# A minibinder for a bacterial SIS domain-containing protein

The target is a bacterial SIS domain-containing protein.

Target sequence: MTDSERIWLRSYLDLYKTSIFDESVHGDLLEAKIHWQDAQIRGNKVIFLGNGGSAAIASHCAVDLTKNAKIRAVNFNEADLITCFANDYGYEEWMAKAVDFYADEGDVVVLISSSGQSENVLRAAERAKQAGTEVITFSGFKADNPLRQLGSINFWVDCQAYNVVEMTHHIWLLAIVDLIIGSAEYPA

Starting minibinder: GFTRAERRLLRRFARVFGGVDAVELIRRVARGEADPEDLNARLIARVARDDNPAGRTLRRIMAKLAR

The predicted pose of the binder on its target:
Amino acid sequence: MTDSERIWLRSYLDLYKTSIFDESVHGDLLEAKIHWQDAQIRGNKVIFLGNGGSAAIASHCAVDLTKNAKIRAVNFNEADLITCFANDYGYEEWMAKAVDFYADEGDVVVLISSSGQSENVLRAAERAKQAGTEVITFSGFKADNPLRQLGSINFWVDCQAYNVVEMTHHIWLLAIVDLIIGSAEYPA
Amino acid sequence: GFTRAERRLLRRFARVFGGVDAVELIRRVARGEADPEDLNARLIARVARDDNPAGRTLRRIMAKLAR
Repeated sequence: MTDSERIWLRSYLDLYKTSIFDESVHGDLLEAKIHWQDAQIRGNKVIFLGNGGSAAIASHCAVDLTKNAKIRAVNFNEADLITCFANDYGYEEWMAKAVDFYADEGDVVVLISSSGQSENVLRAAERAKQAGTEVITFSGFKADNPLRQLGSINFWVDCQAYNVVEMTHHIWLLAIVDLIIGSAEYPA
Repeated sequence: GFTRAERRLLRRFARVFGGVDAVELIRRVARGEADPEDLNARLIARVARDDNPAGRTLRRIMAKLAR
């Protein structure tokens, strides 16, 4: 019987159900909405940072928050910026240098890392705190990962699977955007 | 009336609140009459606690509206 793959698929998709529907984070999602709107009131912006799949999340969250929720947001996923900063300052330092150059006091910096252990993300989180920005983190894997300790709000996905953690992060981030908009359905 | 800085801040709240009358909600918060579970009211309360120019300006607005 070829049902072993169907059983595996059901079990795999159940990981998403467990992670996405974790109601313990709902209070923090509402707080993040308030923090982003507080930044908007100050005339500040939101900065999203992450590697790999989390860079893709950062890129689209910046677009969606800006376009649909009308809160200025940016990311630095431009090849010439990344290669220039990594070549001149070191790959582990490039995000922290971007914070040095582009963050204003009172901005919100959102750091996204499945492991919560990526050195460039950790340095950016520490630099953001030193710059007087508010730090919000998204991590997974180990409960005691260092990124989870660095924000005023720290989202953690209790899962060891990269894709499940990343997609859960993306869903939660867009839920904050849609909370601000007040609707899940809106024209392009 | 409101100063230029106060009007500017009120316009920012109006943009954030969309279809909610920002001045009326701020008045209700200033008078202790707002629903504490209303997220817009919680935002006003958070801004009012801030030790920065927006927080100071909002507190001045709230003092005027509470009269």

All structures and binding effects described here are computed rather than measured, so however plausible they look, they remain predictions.

## The binder's first and third helices

What happens when the binder takes the replacements R12→Q/R46→E? The pair is predicted to weaken binding. In the starting design, R12 on helix 1 hydrogen-bonds to the backbone of target I41, while R46 on helix 3 forms salt bridges with target D38 and E134. The variant cannot be placed reliably on the target. Glutamate would probably repel those acidic residues, though either replacement could contribute.

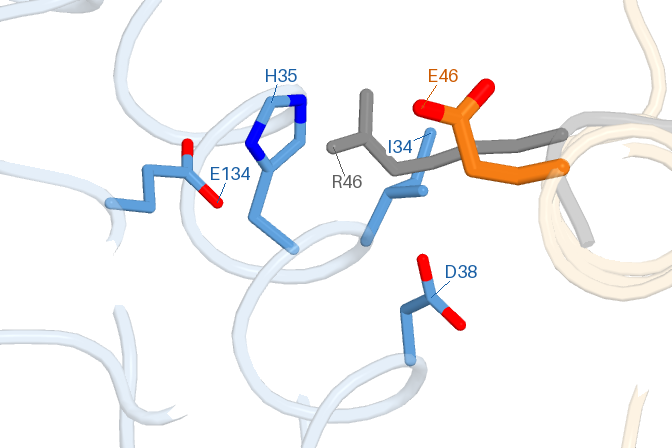
R46→E is shown with the old side chain in gray, the new one in orange, and target I34, H35, D38 and E134 in blue. Dashes in these pictures mark polar contacts in a single prediction; the description keeps to bonds found in a majority of the models.

How does V16→W, on helix 1, fare? It gives a poorer predicted binder. The compact valine rests against target Q37, Q40 and I41. Tryptophan may be too bulky for that spot, but there is no trustworthy model of the complex to confirm a clash.

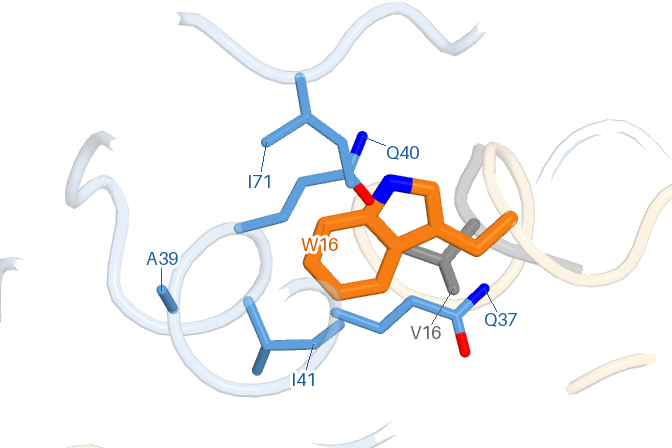
V16→W is overlaid on the earlier design's pose, near target Q37, Q40 and I41.

What does R12→L/L43→I/R46→Q do? The result is a predicted loss, with an uncertain binding position. Binder L43, on helix 3, lies against target I34, Q37 and D38, and isoleucine branches closer to the backbone, which may alter that fit. Leucine cannot make a side-chain hydrogen bond at position 12, and glutamine lacks the charge for R46's salt bridges.

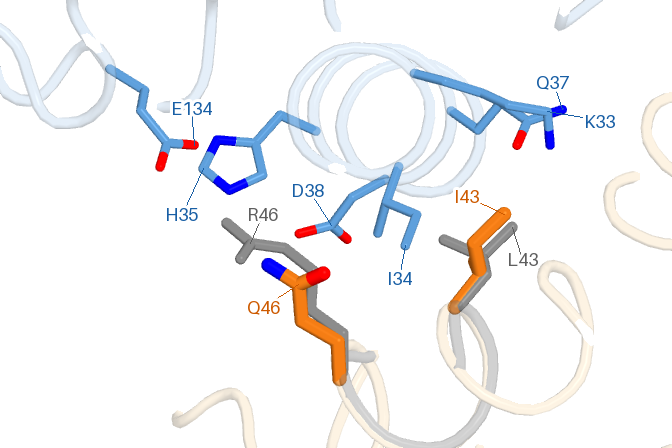
R46→Q and L43→I are laid onto the earlier pose, beside target I34, H35, Q37, D38 and E134.

Does F13→W/R42→K make a difference? This variant is predicted to bind worse. Binder F13 on helix 1 touches target I41, and binder R42 on helix 3 pairs with target E31 while leaning on I34. Both replacements keep their chemical class, so size and shape may matter here, although the new contacts are unresolved.

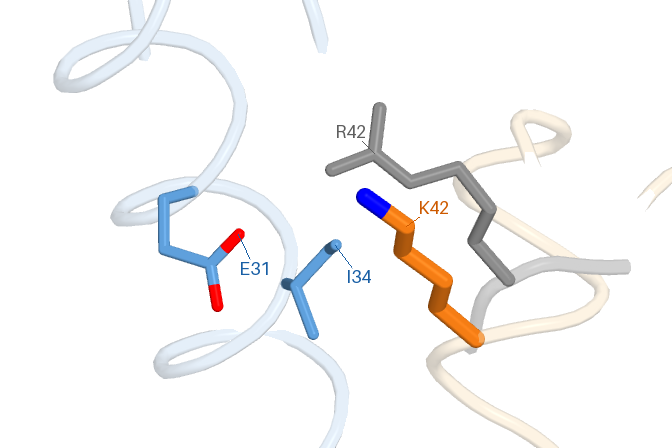
Binder R42→K appears with target E31 and I34.

And F13→V alone? It is expected to be a weaker binder. The ring that meets target I41 is gone, and no convincing bound arrangement emerges. Valine is also hydrophobic, but may be too short to cover the same surface.

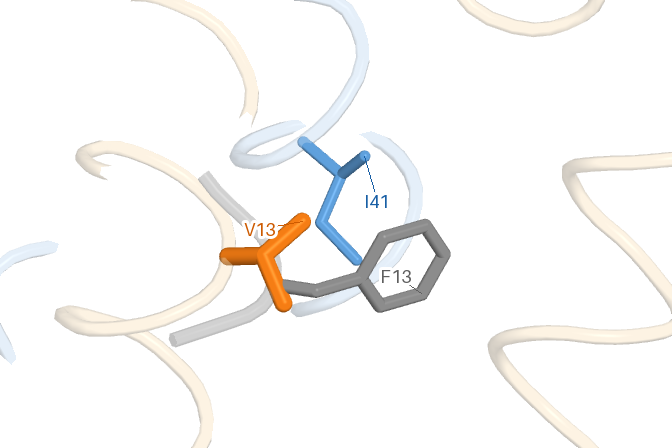
F13→V is drawn next to target I41.

Where does L9→Y/L43→F lead? To a predicted loss, so the starting design remains the running best. Binder L9, on helix 1, only grazes target I41, whereas L43 is nestled against the target helix. Rigid aromatic rings may fit poorly in place of these leucines, but the model is too uncertain to say where.

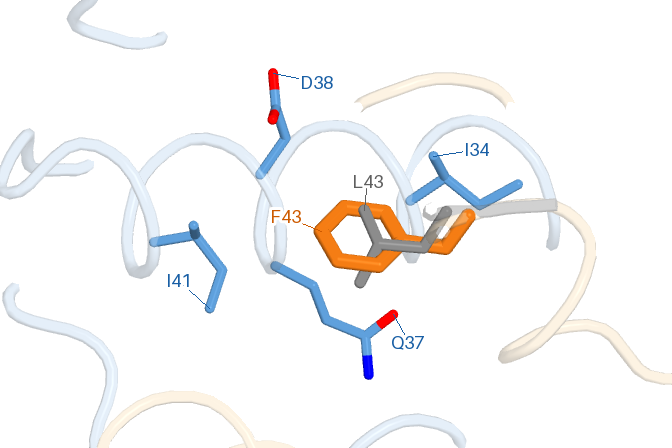
L43→F is shown among target I34, Q37, D38 and I41.

## The loop after helix 3 and the hydrophobic contacts

What comes of D50→H, in the binder's loop? It is predicted to strengthen binding greatly, and this design becomes the running best. The original aspartate sits close to target D38, putting negative charges side by side. Histidine hydrogen-bonds to D38 instead. The gain belongs to this replacement alone, and the likely reason is that a repulsion gives way to an attraction.

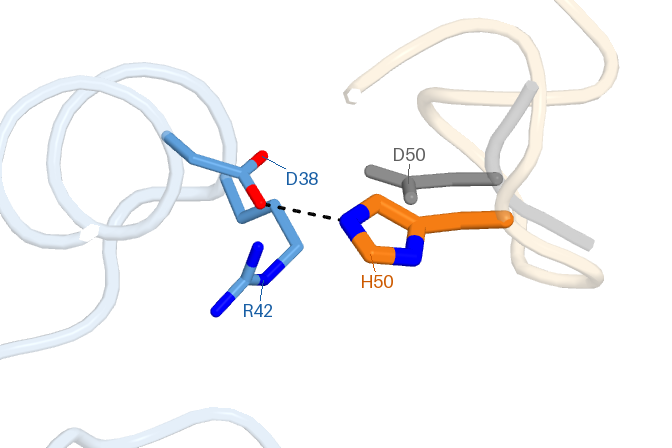
D50→H appears with target D38 and R42.

With H50 carried forward, how does L9→A/V16→T/L39→A do? It is a far poorer predicted binder, with no dependable placement. Alanine shortens both L9, at the edge of target I41, and L39 on helix 3, which covers target L30 and K33. Threonine adds a hydroxyl where V16 meets the target helix. Lost hydrophobic contact is a plausible shared cause.

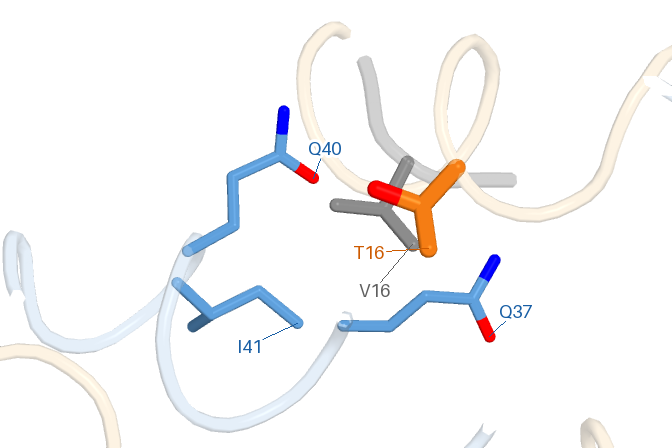
V16→T is drawn beside target Q37, Q40 and I41.

What about A5→R/V16→A? Predicted binding is about unchanged, and neither replacement is kept. Position 5, on helix 1, makes no lasting target contact with either side chain. A16 gives up valine's contacts with target Q37, Q40 and I41 but gains a backbone hydrogen bond to Q37, while binder L43 loses touch with target I34. These changes may roughly cancel.

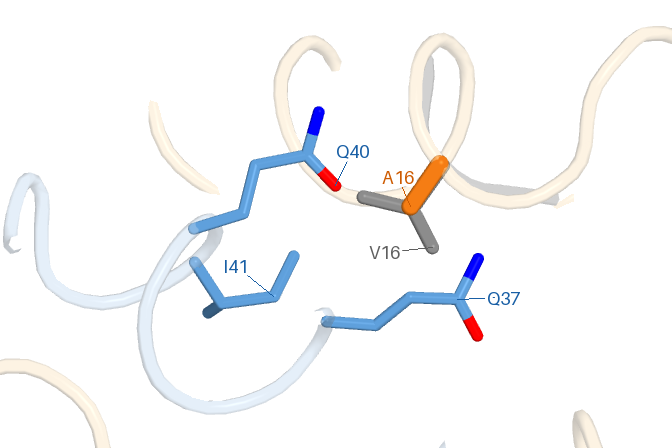
V16→A is shown with target Q37, Q40 and I41.

How does the running best respond to R12→L/L43→Y? With a large predicted loss. Leucine cannot reproduce R12's hydrogen bond to the backbone of target I41, and tyrosine brings a large, polar-tipped ring to L43's seat against target I34, Q37 and D38. The complex is too poorly defined to reveal which matters more.

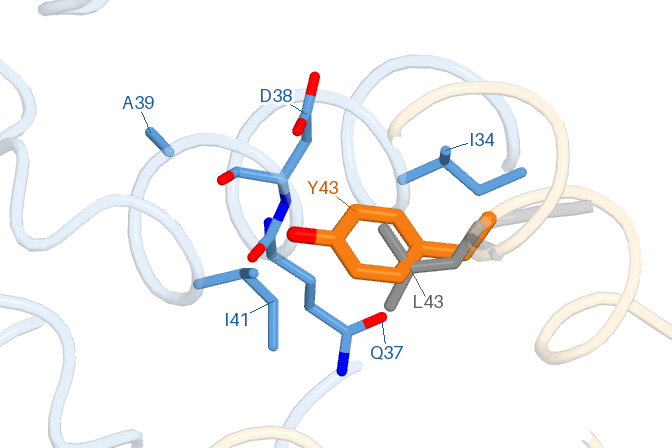
L43→Y is superimposed on the earlier pose, near target I34, Q37, D38 and I41.

What is the effect of L9→M/N52→T/L58→V? The combination is predicted to bind better, and all three replacements join the running best. Flexible M9 settles against target I41, which leucine only brushed. Loop position 52 still just skims target R42, and position 58 on helix 4 has no steady contact before or after.

Elsewhere, binder H50 and A54 gain contact with target R42, while the binder loses R12's packing against target I41 and V16's against Q40. This suggests a small resettling of the interface, for which no single replacement can take credit.

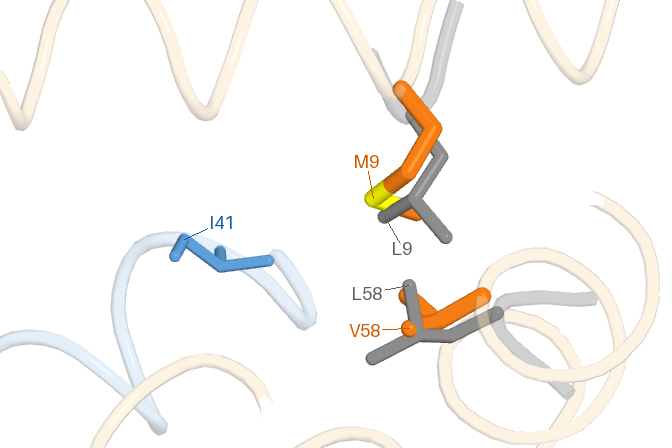
L9→M and L58→V are displayed with target I41.

## The salt bridges and the patch around target I41

How does R46→Y fare on its own? It is predicted to weaken binding sharply, leaving no reliable bound structure. Binder R46 hydrogen-bonds to target H35 and forms salt bridges with D38 and E134. Tyrosine can donate a hydrogen bond but has no positive charge, so this acidic site probably depends on arginine's charge and reach.

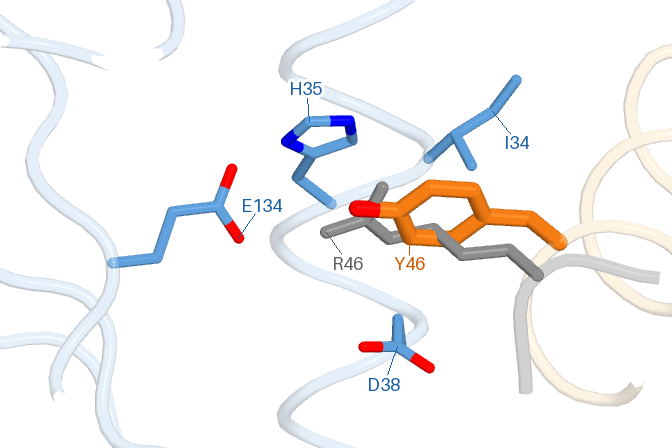
R46→Y appears among target I34, H35, D38 and E134.

What follows from R12→L/R42→L? The variant is expected to be a much weaker binder. Leucine can supply neither R12's hydrogen bond to the backbone of target I41 nor binder R42's salt bridge to target E31. Losing these polar links may be why the variant finds no clear position on the target.

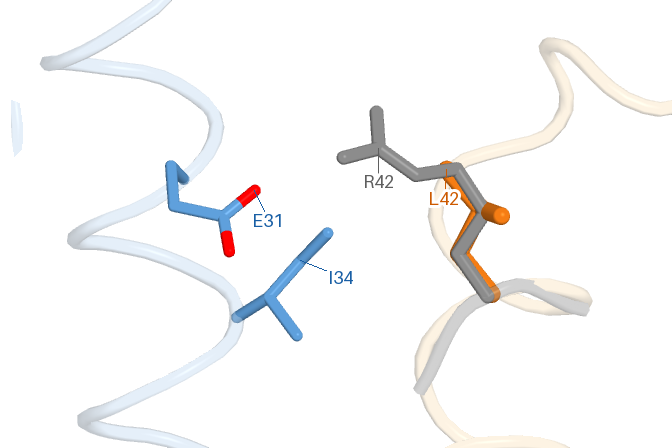
Binder R42→L is drawn with target E31 and I34.

Does F13→Y change the picture? It brings a large predicted loss. Tyrosine differs only by a hydroxyl and still rests on target I41, while binder H50 loses its packing against target D38. The hydroxyl may be costly to bury, but the contacts do not explain a drop this large.

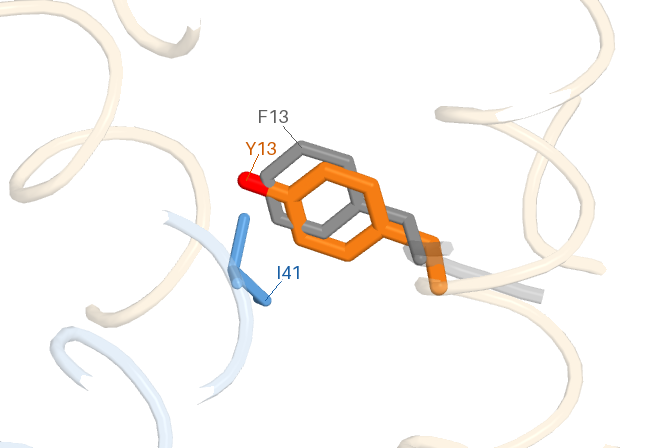
F13→Y is shown beside target I41.

How does R12→K/V16→A turn out? It is a predicted gain, and both replacements enter the running best. K12 keeps the hydrogen bond to the backbone of target I41 and restores close contact with that residue. A16 trades valine's contacts with target Q37 and I41 for a backbone hydrogen bond to Q37. V16→A made little difference alongside A5→R, which hints at a role for lysine, but the surrounding design has changed and neither replacement is tested alone.

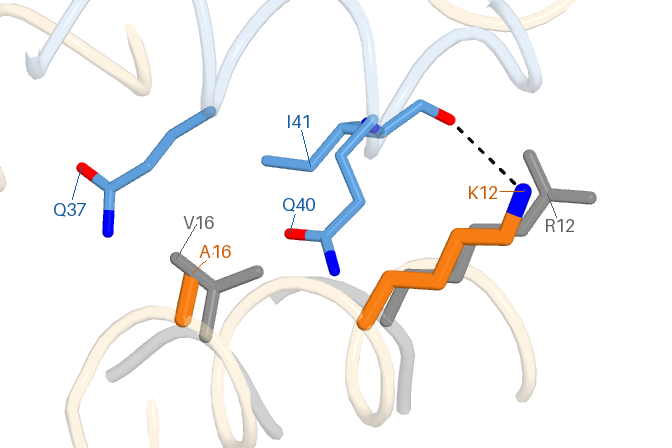
V16→A and R12→K appear with target Q37, Q40 and I41.

What does L43→F/R46→T produce? A far poorer predicted binder, whose placement is unresolved. In the running best, L43 fits against target I34, Q37, D38 and I41, where phenylalanine may be crowded. Threonine is short and neutral, so it cannot replace R46's salt bridges to target D38 and E134.

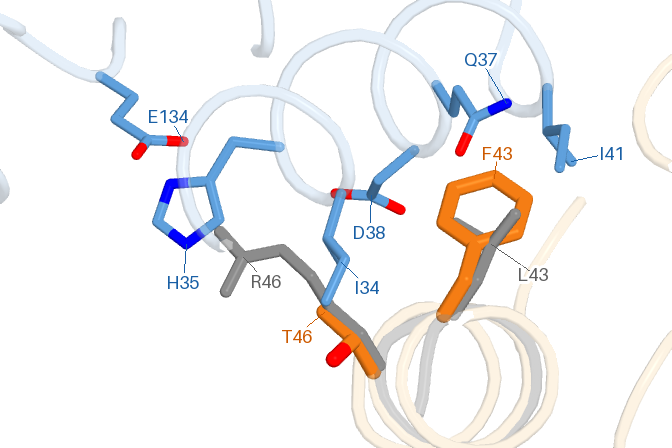
L43→F and R46→T are overlaid on the earlier pose, with target I34, H35, Q37, D38, I41 and E134.

And L39→F/R46→Y/A54→I? This design is predicted to bind much worse. Binder L39 lies against target L30 and I34, and A54 on helix 4 meets target R42. Both gain bulk, with effects the uncertain model cannot show. R46→Y was damaging alone and could account for the loss, so this trial says little about the other two.

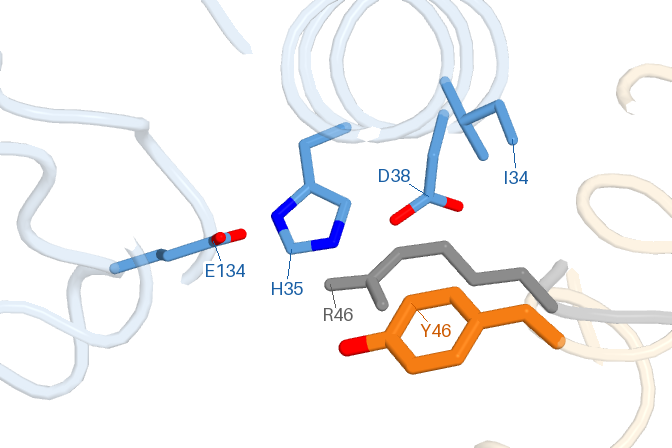
R46→Y is laid onto the earlier pose, near target I34, H35, D38 and E134.

## What this target wants from a binder

The overall best design carries L9→M/R12→K/V16→A/D50→H/N52→T/L58→V. It is predicted to bind far better than the start, and its interface is modelled with confidence.

Final sequence: GFTRAERRMLRKFARAFGGVDAVELIRRVARGEADPEDLNARLIARVARHDTPAGRTVRRIMAKLAR

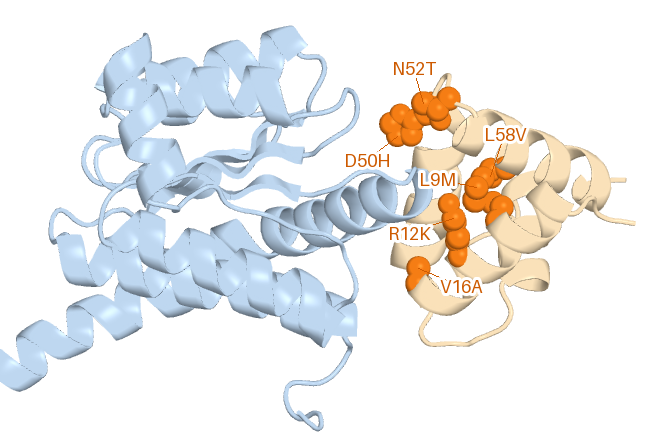
The final complex is shown with the target in pale blue, the binder in pale orange, and side chains that differ from the start as orange spheres.

The predictions favor a binder that complements the target's acidic residues. That means arginine at binder position 46 for target D38 and E134, and a hydrogen-bonding histidine at 50 in place of a negative charge beside D38. Arginine at binder position 42 pairs with target E31, though it is only ever replaced alongside another residue.

Around target I41, the predictions favor closely fitted hydrophobic side chains, most clearly phenylalanine at 13, joined in the best design by M9 and V47. Lysine at 12 supplies a hydrogen bond to the target backbone, and position 16 suits a small residue such as alanine or valine. Binder L39 and L43 extend the hydrophobic surface over target L30 and I34, while A54 meets target R42.

The clearest choices to avoid, by these predictions, are aspartate at 50, tyrosine at 46, tryptophan at 16, and valine or tyrosine at 13. Aromatic rings at 43, leucine at 12 and other neutral or acidic residues at 46 are also suspect, although that evidence comes only from combined replacements.